The target is a phosphotransferase system enzyme IIB component from Bacillaceae, from a family in which a cysteine carries a phosphoryl group during sugar uptake. The site studied here poses a mixed chemical problem. Around target Cys8 lies a loop of small residues, Ser9, Gly10 and Ala11, with the hydroxyls of Thr14 and Thr56 close by. Beside it are greasier patches: Leu12, Ala13, Met16 and Val17 on one side, Leu71 and Leu74 on the other. A binder must satisfy polar groups and cover nonpolar ones within a small area.

The binder is a 94-residue helical minibinder, whose first two helices face the target. Nothing here was measured in a laboratory: the structures are predicted, and each effect is judged by how well the prediction model rates the interface. Each variant below starts from the incumbent, the best design so far.

Target sequence: MKTIIVACSGALATSMVVASKVDRLLKDHKITATIVECRLTEIEEKRDQVDLIITTTNVYRSYGVPTLHGLPFLSGAGVSRVSDEILSYLT

Starting binder sequence: SNAEKALVRVITNLVLFVDSNFSPKDKKIQAMLLAIVIPVLRDGFGNGLTSEEIEKEVEERLEKKVKGKDKRYYKIKDKLMRGLKRILEEHKNQ

Predicted starting complex, target first:
């Protein structure tokens, strides 16, 4: 069972929207994973149990876990590329 | 395309605005309203609408969505519209 963080810088509404899109992607590919929404500041304490991080904003540090920018799920631009990357980390 | 670049810039600024200006306690309302705003932005820029036309369509859709809801919905909608209006105006001037 893989665990994915979807993280934003504050309000969690944007991570909620992105998490919904990621959940749909996983269901469409019949992949079971746990999706956890949190703030960027909370990632460090959770990262030991996490296989992938998706952020709604640009992040300029490493957490030691694969990290992707999830804006394509909001904009629609580049969704296929980000989706393929997510799937490669989970399969 | 220029439409995709505009959309990405506007959505990036919208994400920053929402993350910085709203409380997570109302995240469900915010996400519900964003689920309306984002497709209108995408379709508007994709169809070549002006910032003013996009703003009007967003406001009409959000007003319809919050009609009859409690005060929190109206306050969050108004704040979201104020942020979006500024974002669209700044984009127009660049």
């Amino acid at each position: 069972m893989k665990t994915i963080i979807v993280a934003c810088s504050g309000a969690l509404a944007t991570s909620m929207v992105v998490a919904s899109k990621v959940d749909r992607l996983l269901k469409d590919h019949k992949i079971t994973a746990t999706i956890v929404e949190c703030r960027l500041t909370e990632i460090e304490e959770k990262r030991d149990q996490v296989d992938l991080i998706i952020t709604t904003t640009n992040v300029y540090r490493s957490y030691g876990v694969p990290t992707l920018h999830g804006l394509p799920f909001l904009s629609g631009a580049g969704v296929s590329r980000v989706s393929d990357e997510i799937l490669s980390y989970l399969t | 395309s220029n439409a995709e670049k505009a959309l990405v810039r506007v959505i990036t600024n919208l994400v920053l605005f929402v993350d910085s200006n709203f409380s997570p306690k109302d995240k469900k309302i915010q996400a519900m309203l964003l689920a309306i705003v984002i497709p209108v932005l995408r379709d508007g820029f994709g169809n070549g609408l002006t910032s003013e036309e996009i703003e009007k369509e967003v406001e009409e859709r959000l007003e319809k969505k919050v009609k009859g809801k409690d005060k929190r919905y109206y306050k969050i909608k108004d704040k979201l519209m104020r942020g979006l209006k500024r974002i669209l105006e700044e984009h127009k001037n660049q």

## Variant 1: Val15→His/Lys27→Met

This variant pairs a mutation in helix 1 with one in helix 2, and it is predicted to be strongly harmful. The starting design stays the incumbent. There, binder Val15 sits against target Thr14 and Thr56, while Lys27 lies along Leu12, Ala13 and Met16. With both mutations, the model can no longer place either side chain reliably. Histidine is bulkier and more polar than valine, which may suit Val15's snug position poorly, but the pair does not show which mutation matters more.

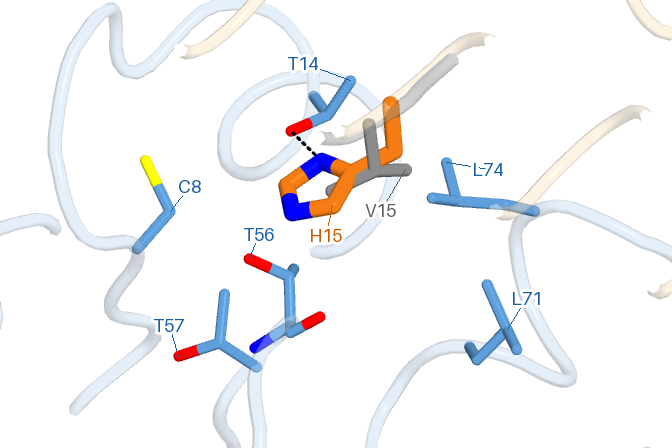
Close-up of Val15→His, with the old side chain in gray, the new one in orange and target residues, including Thr14 and Thr56, in blue. Throughout, dashed lines are the polar contacts of just the one model drawn; a bond that most other predictions lack is treated as absent in the text.

## Variant 2: Leu7→Val/Lys27→Ile

Here one nonpolar residue is trimmed and a lysine becomes nonpolar. The variant is predicted to impair binding, plainly but not drastically, so the incumbent is unchanged. Val7 still touches target Ser75, and Ile27 still covers Leu12, Ala13 and Met16. The losses appear elsewhere: binder Ile11 lets go of Leu71, and Pro24 leaves Ala11 and Leu12. The contacts at the mutated positions therefore do not explain the result, and neither mutation can be singled out.

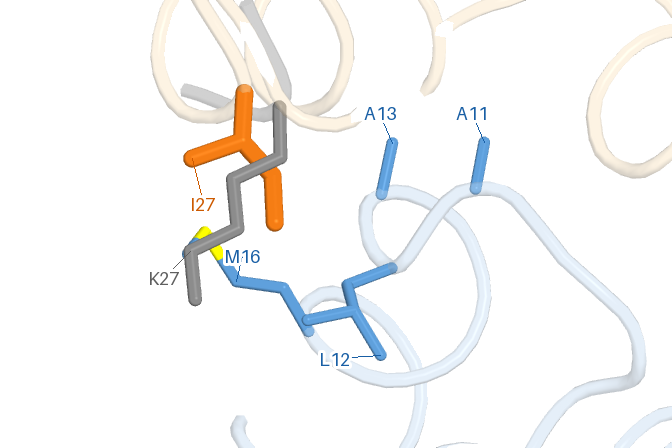
Close-up of Lys27→Ile beside target Leu12, Ala13 and Met16.

## Variant 3: Thr12→Ala/Val18→Thr/Phe22→Asp

Three mutations run along helix 1 and into the loop after it. Together they are predicted to be strongly harmful, and the incumbent stands. In it, Val18 rests on target Thr14, whereas Thr12 and Phe22 make only glancing contact with Leu71 and Ala11. None of the three replacements gets a dependable position in the model. One plausible factor is Phe22→Asp, which swaps a large aromatic ring for a small charged group, though the bundle hides each mutation's share.

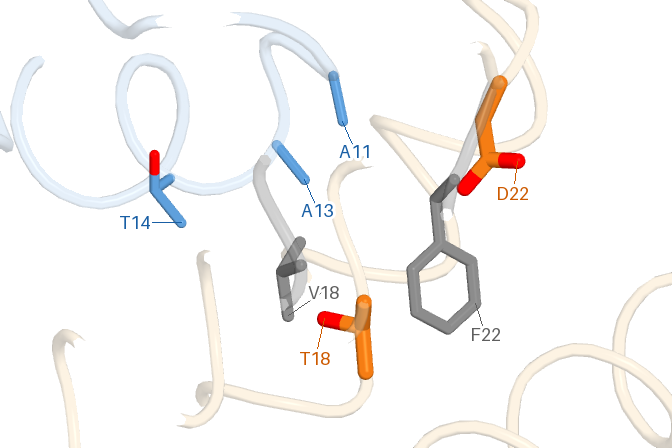
Close-up of Val18→Thr and Phe22→Asp near target Ala11, Ala13 and Thr14, with the variant laid onto the earlier design's pose.

## Variant 4: Asp19→Pro/Leu34→Arg

This variant is predicted to impair binding severely, and it is not carried forward. Asp19, near the end of helix 1, is the incumbent's busiest polar residue. It touches target Cys8 and Ser9, its side chain hydrogen-bonds to Ser9 and Thr14, and its backbone pairs with that of Ala11. Leu34, in helix 2, only brushes Ala13, Thr14 and Val17. The model has no trustworthy arrangement for either replacement. Proline cannot offer aspartate's charged, hydrogen-bonding side chain, a likely part of the loss, although Leu34→Arg may contribute too.

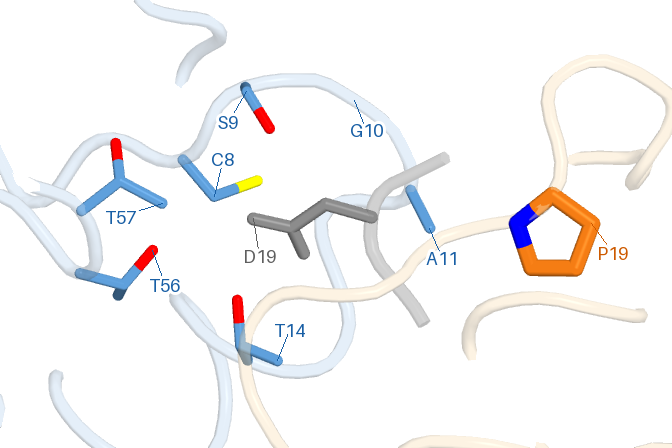
Close-up of Asp19→Pro near target Ser9, Ala11 and Thr14, with the variant laid onto the earlier design's pose.

## Variant 5: Val8→Arg/Thr12→Glu

Two helix 1 residues are exchanged for larger, charged ones. The variant is predicted to be helpful, and it becomes the new incumbent. Before, Val8 and Thr12 made only marginal contact with the target around Leu71. Now Arg8 and Glu12 both lie firmly against Leu71, and binder Leu34 settles on Val17. The larger side chains probably cover more of the leucine, but the two mutations arrived together, so their separate shares are unknown.

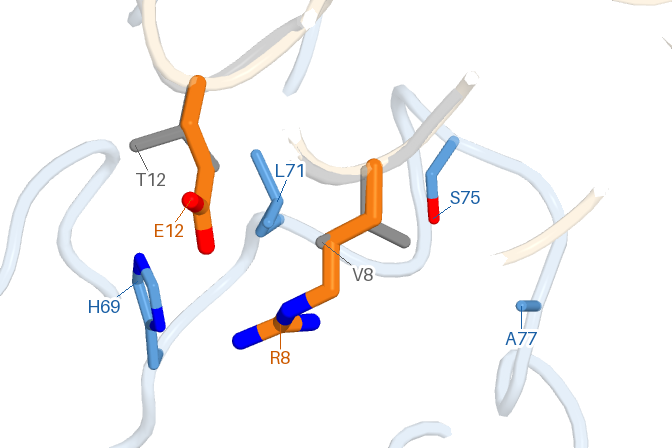
Close-up of Val8→Arg and Thr12→Glu around target Leu71, Ser75 and Ala77.

## Variant 6: Asp19→Met/Lys27→Asn

Each helix loses a charge in this variant, which is predicted to be strongly harmful. The incumbent keeps its place. Its Asp19 side chain hydrogen-bonds to target Ser9 and Thr14, and its Lys27 spans Leu12, Ala13 and Met16. With Met19 and Asn27, neither contact set can be modelled with confidence. Methionine is nonpolar and cannot replace aspartate's hydrogen bonds, which may account for some of the damage; Lys27→Asn remains a possible contributor.

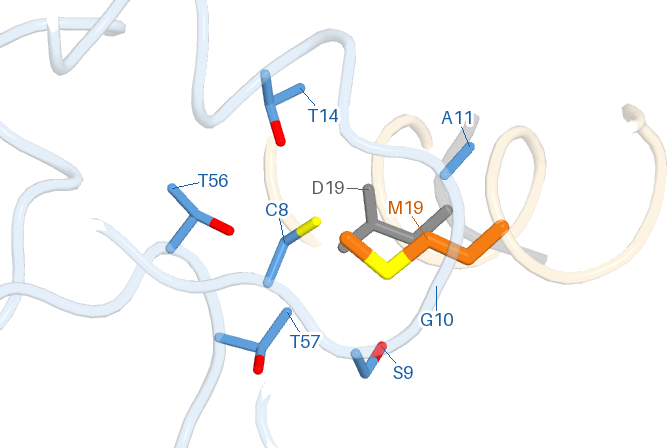
Close-up of Asp19→Met near target Cys8, Ser9 and Thr14.

## Variant 7: Glu12→Asp/Val15→Thr

Both mutations look conservative on paper, yet the variant is predicted to impair binding severely, and the incumbent remains. Thr15 keeps Val15's contacts with target Thr14 and Thr56. Asp12, one carbon shorter than glutamate, has only weak contact with Leu71, Asn58 and His69, where Glu12 had sat firmly on Leu71. The shorter reach may matter, as may the hydroxyl brought in at position 15, but these modest contact changes hardly explain so large a drop.

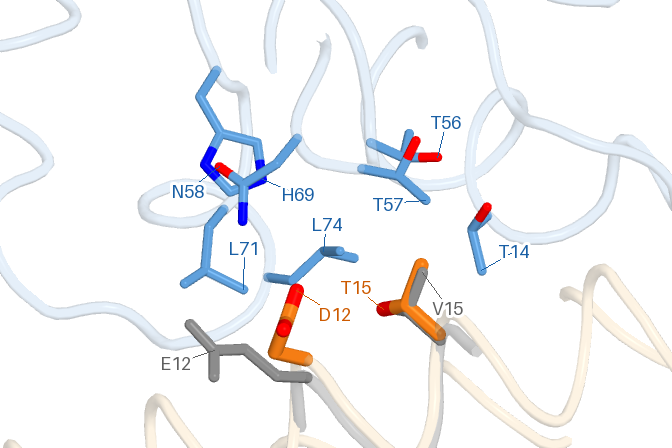
Close-up of Glu12→Asp and Val15→Thr near target Leu71, Thr14 and Thr56.

## Variant 8: Val15→His/Gln30→Leu

Histidine returns at position 15, this time with a nonpolar mutation in helix 2. The variant is predicted to be strongly harmful, leaving the incumbent in place. There, Val15 lies against target Thr14 and Thr56, and Gln30 rests on Ala13. Neither new side chain has a reliable modelled position. Histidine's added size and polarity again offer a possible reason, and it has now failed in the predictions with two different partners, though never alone.

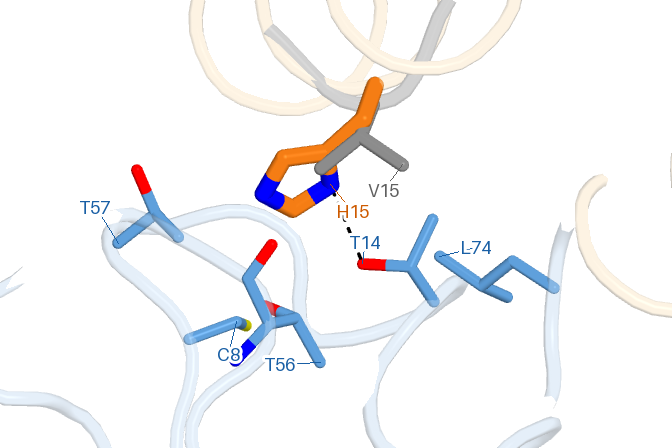
Close-up of Val15→His beside target Thr14 and Thr56.

## Variant 9: Ile11→Thr/Glu12→Ser/Leu34→Phe

This variant changes two neighbors in helix 1 and one residue in helix 2. It is predicted to impair binding, by a plain margin rather than a drastic one, and is set aside. Thr11 still reaches target Leu71, Leu74 and Ser75, and Ser12 still touches Leu71. Phe34, however, leaves Ala13 and Val17 for Leu74. New contacts also form, including a hydrogen bond from Asp19 to Thr56. They do not compensate, perhaps because threonine is more polar than isoleucine against the leucines.

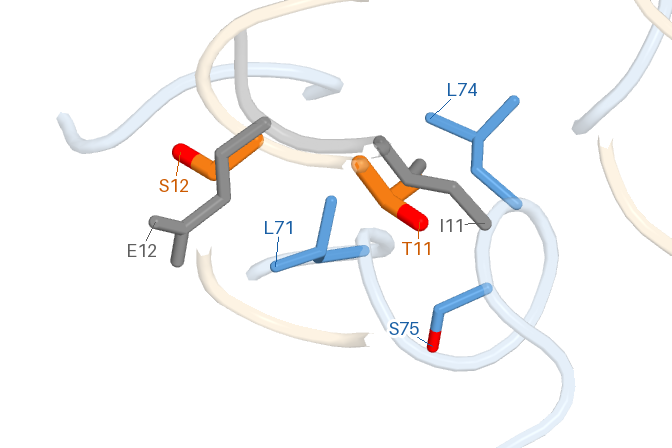
Close-up of Ile11→Thr and Glu12→Ser around target Leu71, Leu74 and Ser75.

## Variant 10: Lys27→Phe/Arg42→Trp

Two positively charged residues of helix 2 give way to aromatic ones, and the variant is predicted to be strongly harmful. The incumbent is retained. In it, Lys27 covers target Leu12, Ala13 and Met16, while the Arg42 side chain hydrogen-bonds to the backbone of Leu74 and Ser75. The model cannot settle either aromatic replacement. Both mutations add bulk and remove charge, so a poor fit is plausible, but the shares cannot be separated.

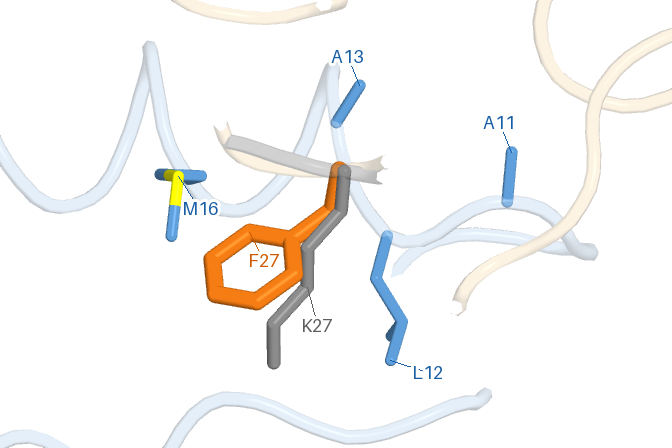
Close-up of Lys27→Phe near target Leu12, Ala13 and Met16, with the variant laid onto the earlier design's pose.

## Variant 11: Arg8→Asn/Ile11→Leu/Leu34→Ala

All three positions touch the target in the incumbent, and changing them together is predicted to impair binding severely. The incumbent holds. Its Arg8 lies on target Leu71, Ile11 on Leu71, Leu74 and Ser75, and Leu34 on Ala13 and Val17. None of these contacts can be modelled dependably in the variant. Asn8 and Ala34 are both smaller than what they replace, so lost coverage is a reasonable guess. Ile11→Leu keeps a nonpolar side chain of equal size, and its role is unclear.

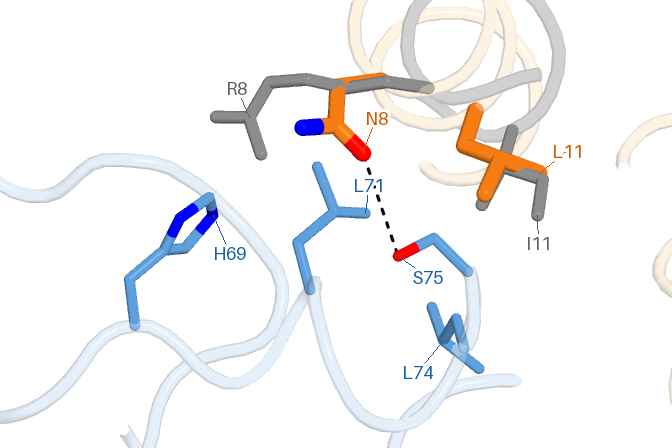
Close-up of Arg8→Asn and Ile11→Leu near target Leu71, Leu74 and Ser75.

## Variant 12: Arg8→Ala/Asp19→Ile

A long charged residue and a short one both become nonpolar. The variant is predicted to be strongly harmful, so the incumbent does not change. Arg8 had been lying on target Leu71, and Asp19 had been hydrogen-bonding to Ser9 and Thr14. Neither Ala8 nor Ile19 has a confident place in the model. Isoleucine cannot make aspartate's polar contacts, a probable factor, while the much smaller alanine may also cost coverage of Leu71.

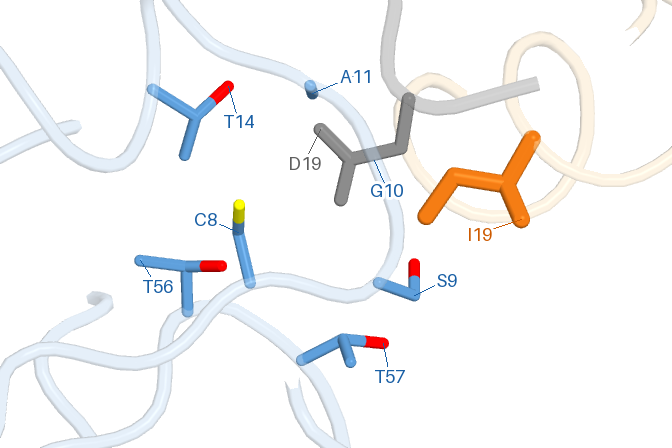
Close-up of Asp19→Ile near target Cys8, Ser9 and Thr14.

## Variant 13: Arg8→Ile/Glu90→Asp

This variant makes position 8 nonpolar and shortens an acidic residue in helix 4. It is predicted to improve binding and becomes the incumbent. Ile8 moves from target Leu71 to Ala77, where binder Glu4 joins it. Position 90 has no steady contact with the target before or after, so the visible changes lie around position 8. A nonpolar side chain suits an alanine, which may explain the gain, although Glu90→Asp was not tested separately.

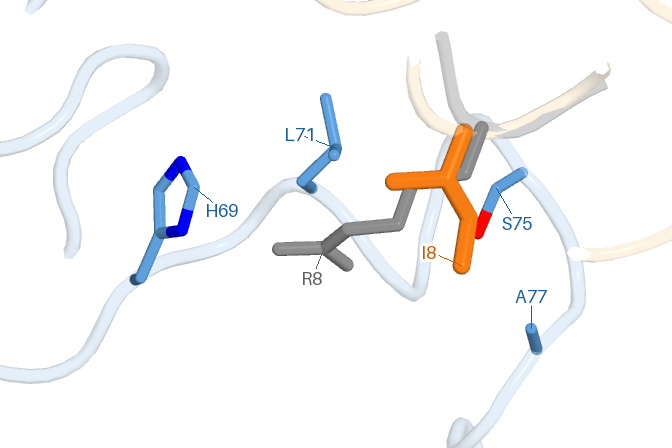
Close-up of Arg8→Ile near target Leu71, Ser75 and Ala77.

## Variant 14: Ile11→Val/Arg42→Gly

Here two side chains are cut back, one slightly and one completely. The variant is predicted to be harmful, to a plain degree, and the incumbent stays. Val11 keeps target Leu74 and Ser75 but loses Leu71. Gly42 has no side chain to hydrogen-bond to the backbone of Leu74 and Ser75, and binder Leu34 drops Ala13 and Val17. New hydrogen bonds, from Glu12 to Asn58 and from Asp19 to Thr56, do not make up for this. The missing arginine is a likely contributor.

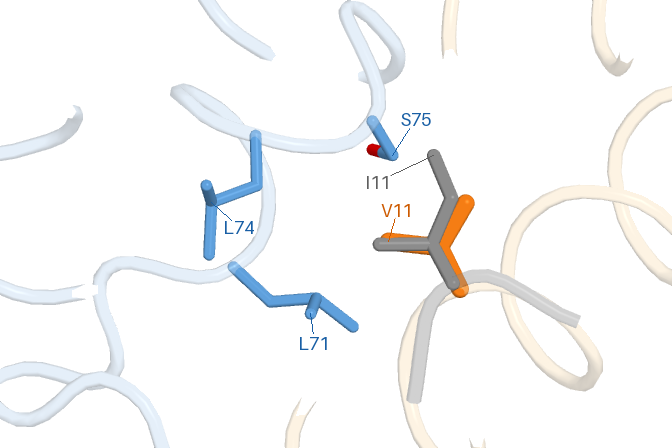
Close-up of Ile11→Val beside target Leu71, Leu74 and Ser75.

## Variant 15: Ile11→Leu/Pro24→Ser/Lys77→Ala

One mutation falls in helix 1, one in the following loop and one in helix 4. Together they are predicted to be strongly helpful, and the variant becomes the incumbent. Leu11 keeps target Leu74 and Ser75 but gives up Leu71, which Ile8 now covers instead of Ala77. Ser24 retains Pro24's contacts with Ala11 and Leu12 and adds a hydrogen bond to Arg39. That new polar contact is an attractive explanation, but no variant isolates it. Position 77 has no steady target contact in either design.

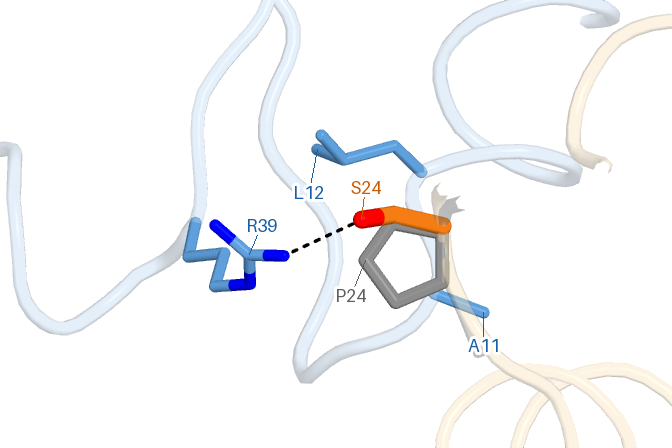
Close-up of Pro24→Ser beside target Ala11, Leu12 and Arg39.

## Variant 16: Asp19→Phe/Lys27→Met

The last variant puts nonpolar residues at two charged positions and is predicted to be strongly harmful, so the incumbent is kept. There, Asp19 contacts target Cys8 and Ser9, hydrogen-bonds to Ser9 and Thr14, and pairs through its backbone with Ala11. Lys27 lies on Leu12 and Met16. The model finds no reliable position for Phe19 or Met27. Phenylalanine is larger and cannot replace aspartate's polar contacts, a probable reason, with Lys27→Met again an unseparated partner.

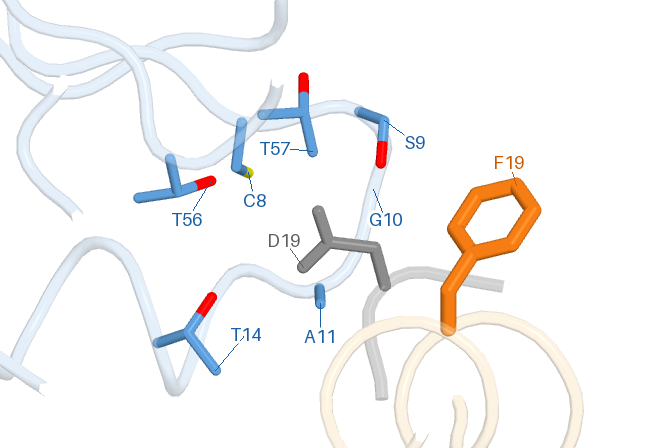
Close-up of Asp19→Phe near target Cys8, Ser9, Ala11 and Thr14.

## The final design

The best design overall is variant 15, predicted to be far better than the start. It carries Val8→Ile, Ile11→Leu, Thr12→Glu, Pro24→Ser, Lys77→Ala and Glu90→Asp.

Final binder sequence: SNAEKALIRVLENLVLFVDSNFSSKDKKIQAMLLAIVIPVLRDGFGNGLTSEEIEKEVEERLEKKVKGKDKRYYKIADKLMRGLKRILEDHKNQ

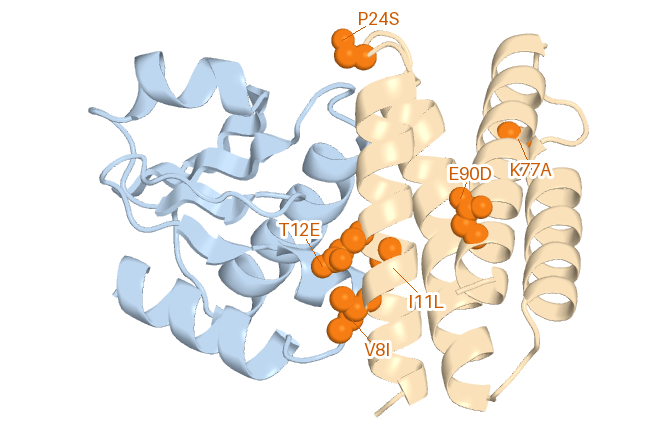
The whole final complex, with the target in pale blue, the binder in pale orange and the side chains that differ from the start as orange spheres.

## What this target wants from a binder

The predictions favor an aspartate at position 19, facing the target's Ser9 and Thr14. Proline, methionine, isoleucine and phenylalanine there all belong to strongly harmful variants, though each had a partner. Next to it, a compact nonpolar valine at position 15 is favored against Thr14 and Thr56; histidine and threonine appear only in strongly harmful pairs.

Toward Leu71, Leu74 and Ala77, the predictions favor nonpolar side chains of good size at positions 8 and 11. Isoleucine at 8 and leucine at 11 are in the final design, while asparagine or alanine at 8 and threonine or valine at 11 sit in losing variants. Leucine at 11 also appears in one losing bundle, so its benefit depends on context or on its partners. Glutamate at 12 is kept, but its own value is unproven.

On helix 2, lysine at 27 is best left alone: every replacement tried came in a harmful variant, isoleucine in the mildest. Leucine at 34 and arginine at 42 also look worth keeping, with the same caution about partners. In the loop, serine at 24 can add a polar contact with Arg39 without giving up Ala11 and Leu12.

What to avoid, then, is removing the charge at 19, adding bulk or polarity at 15, and shrinking the side chains that cover the leucines. Because every variant combined mutations, testing them singly would be the natural next step.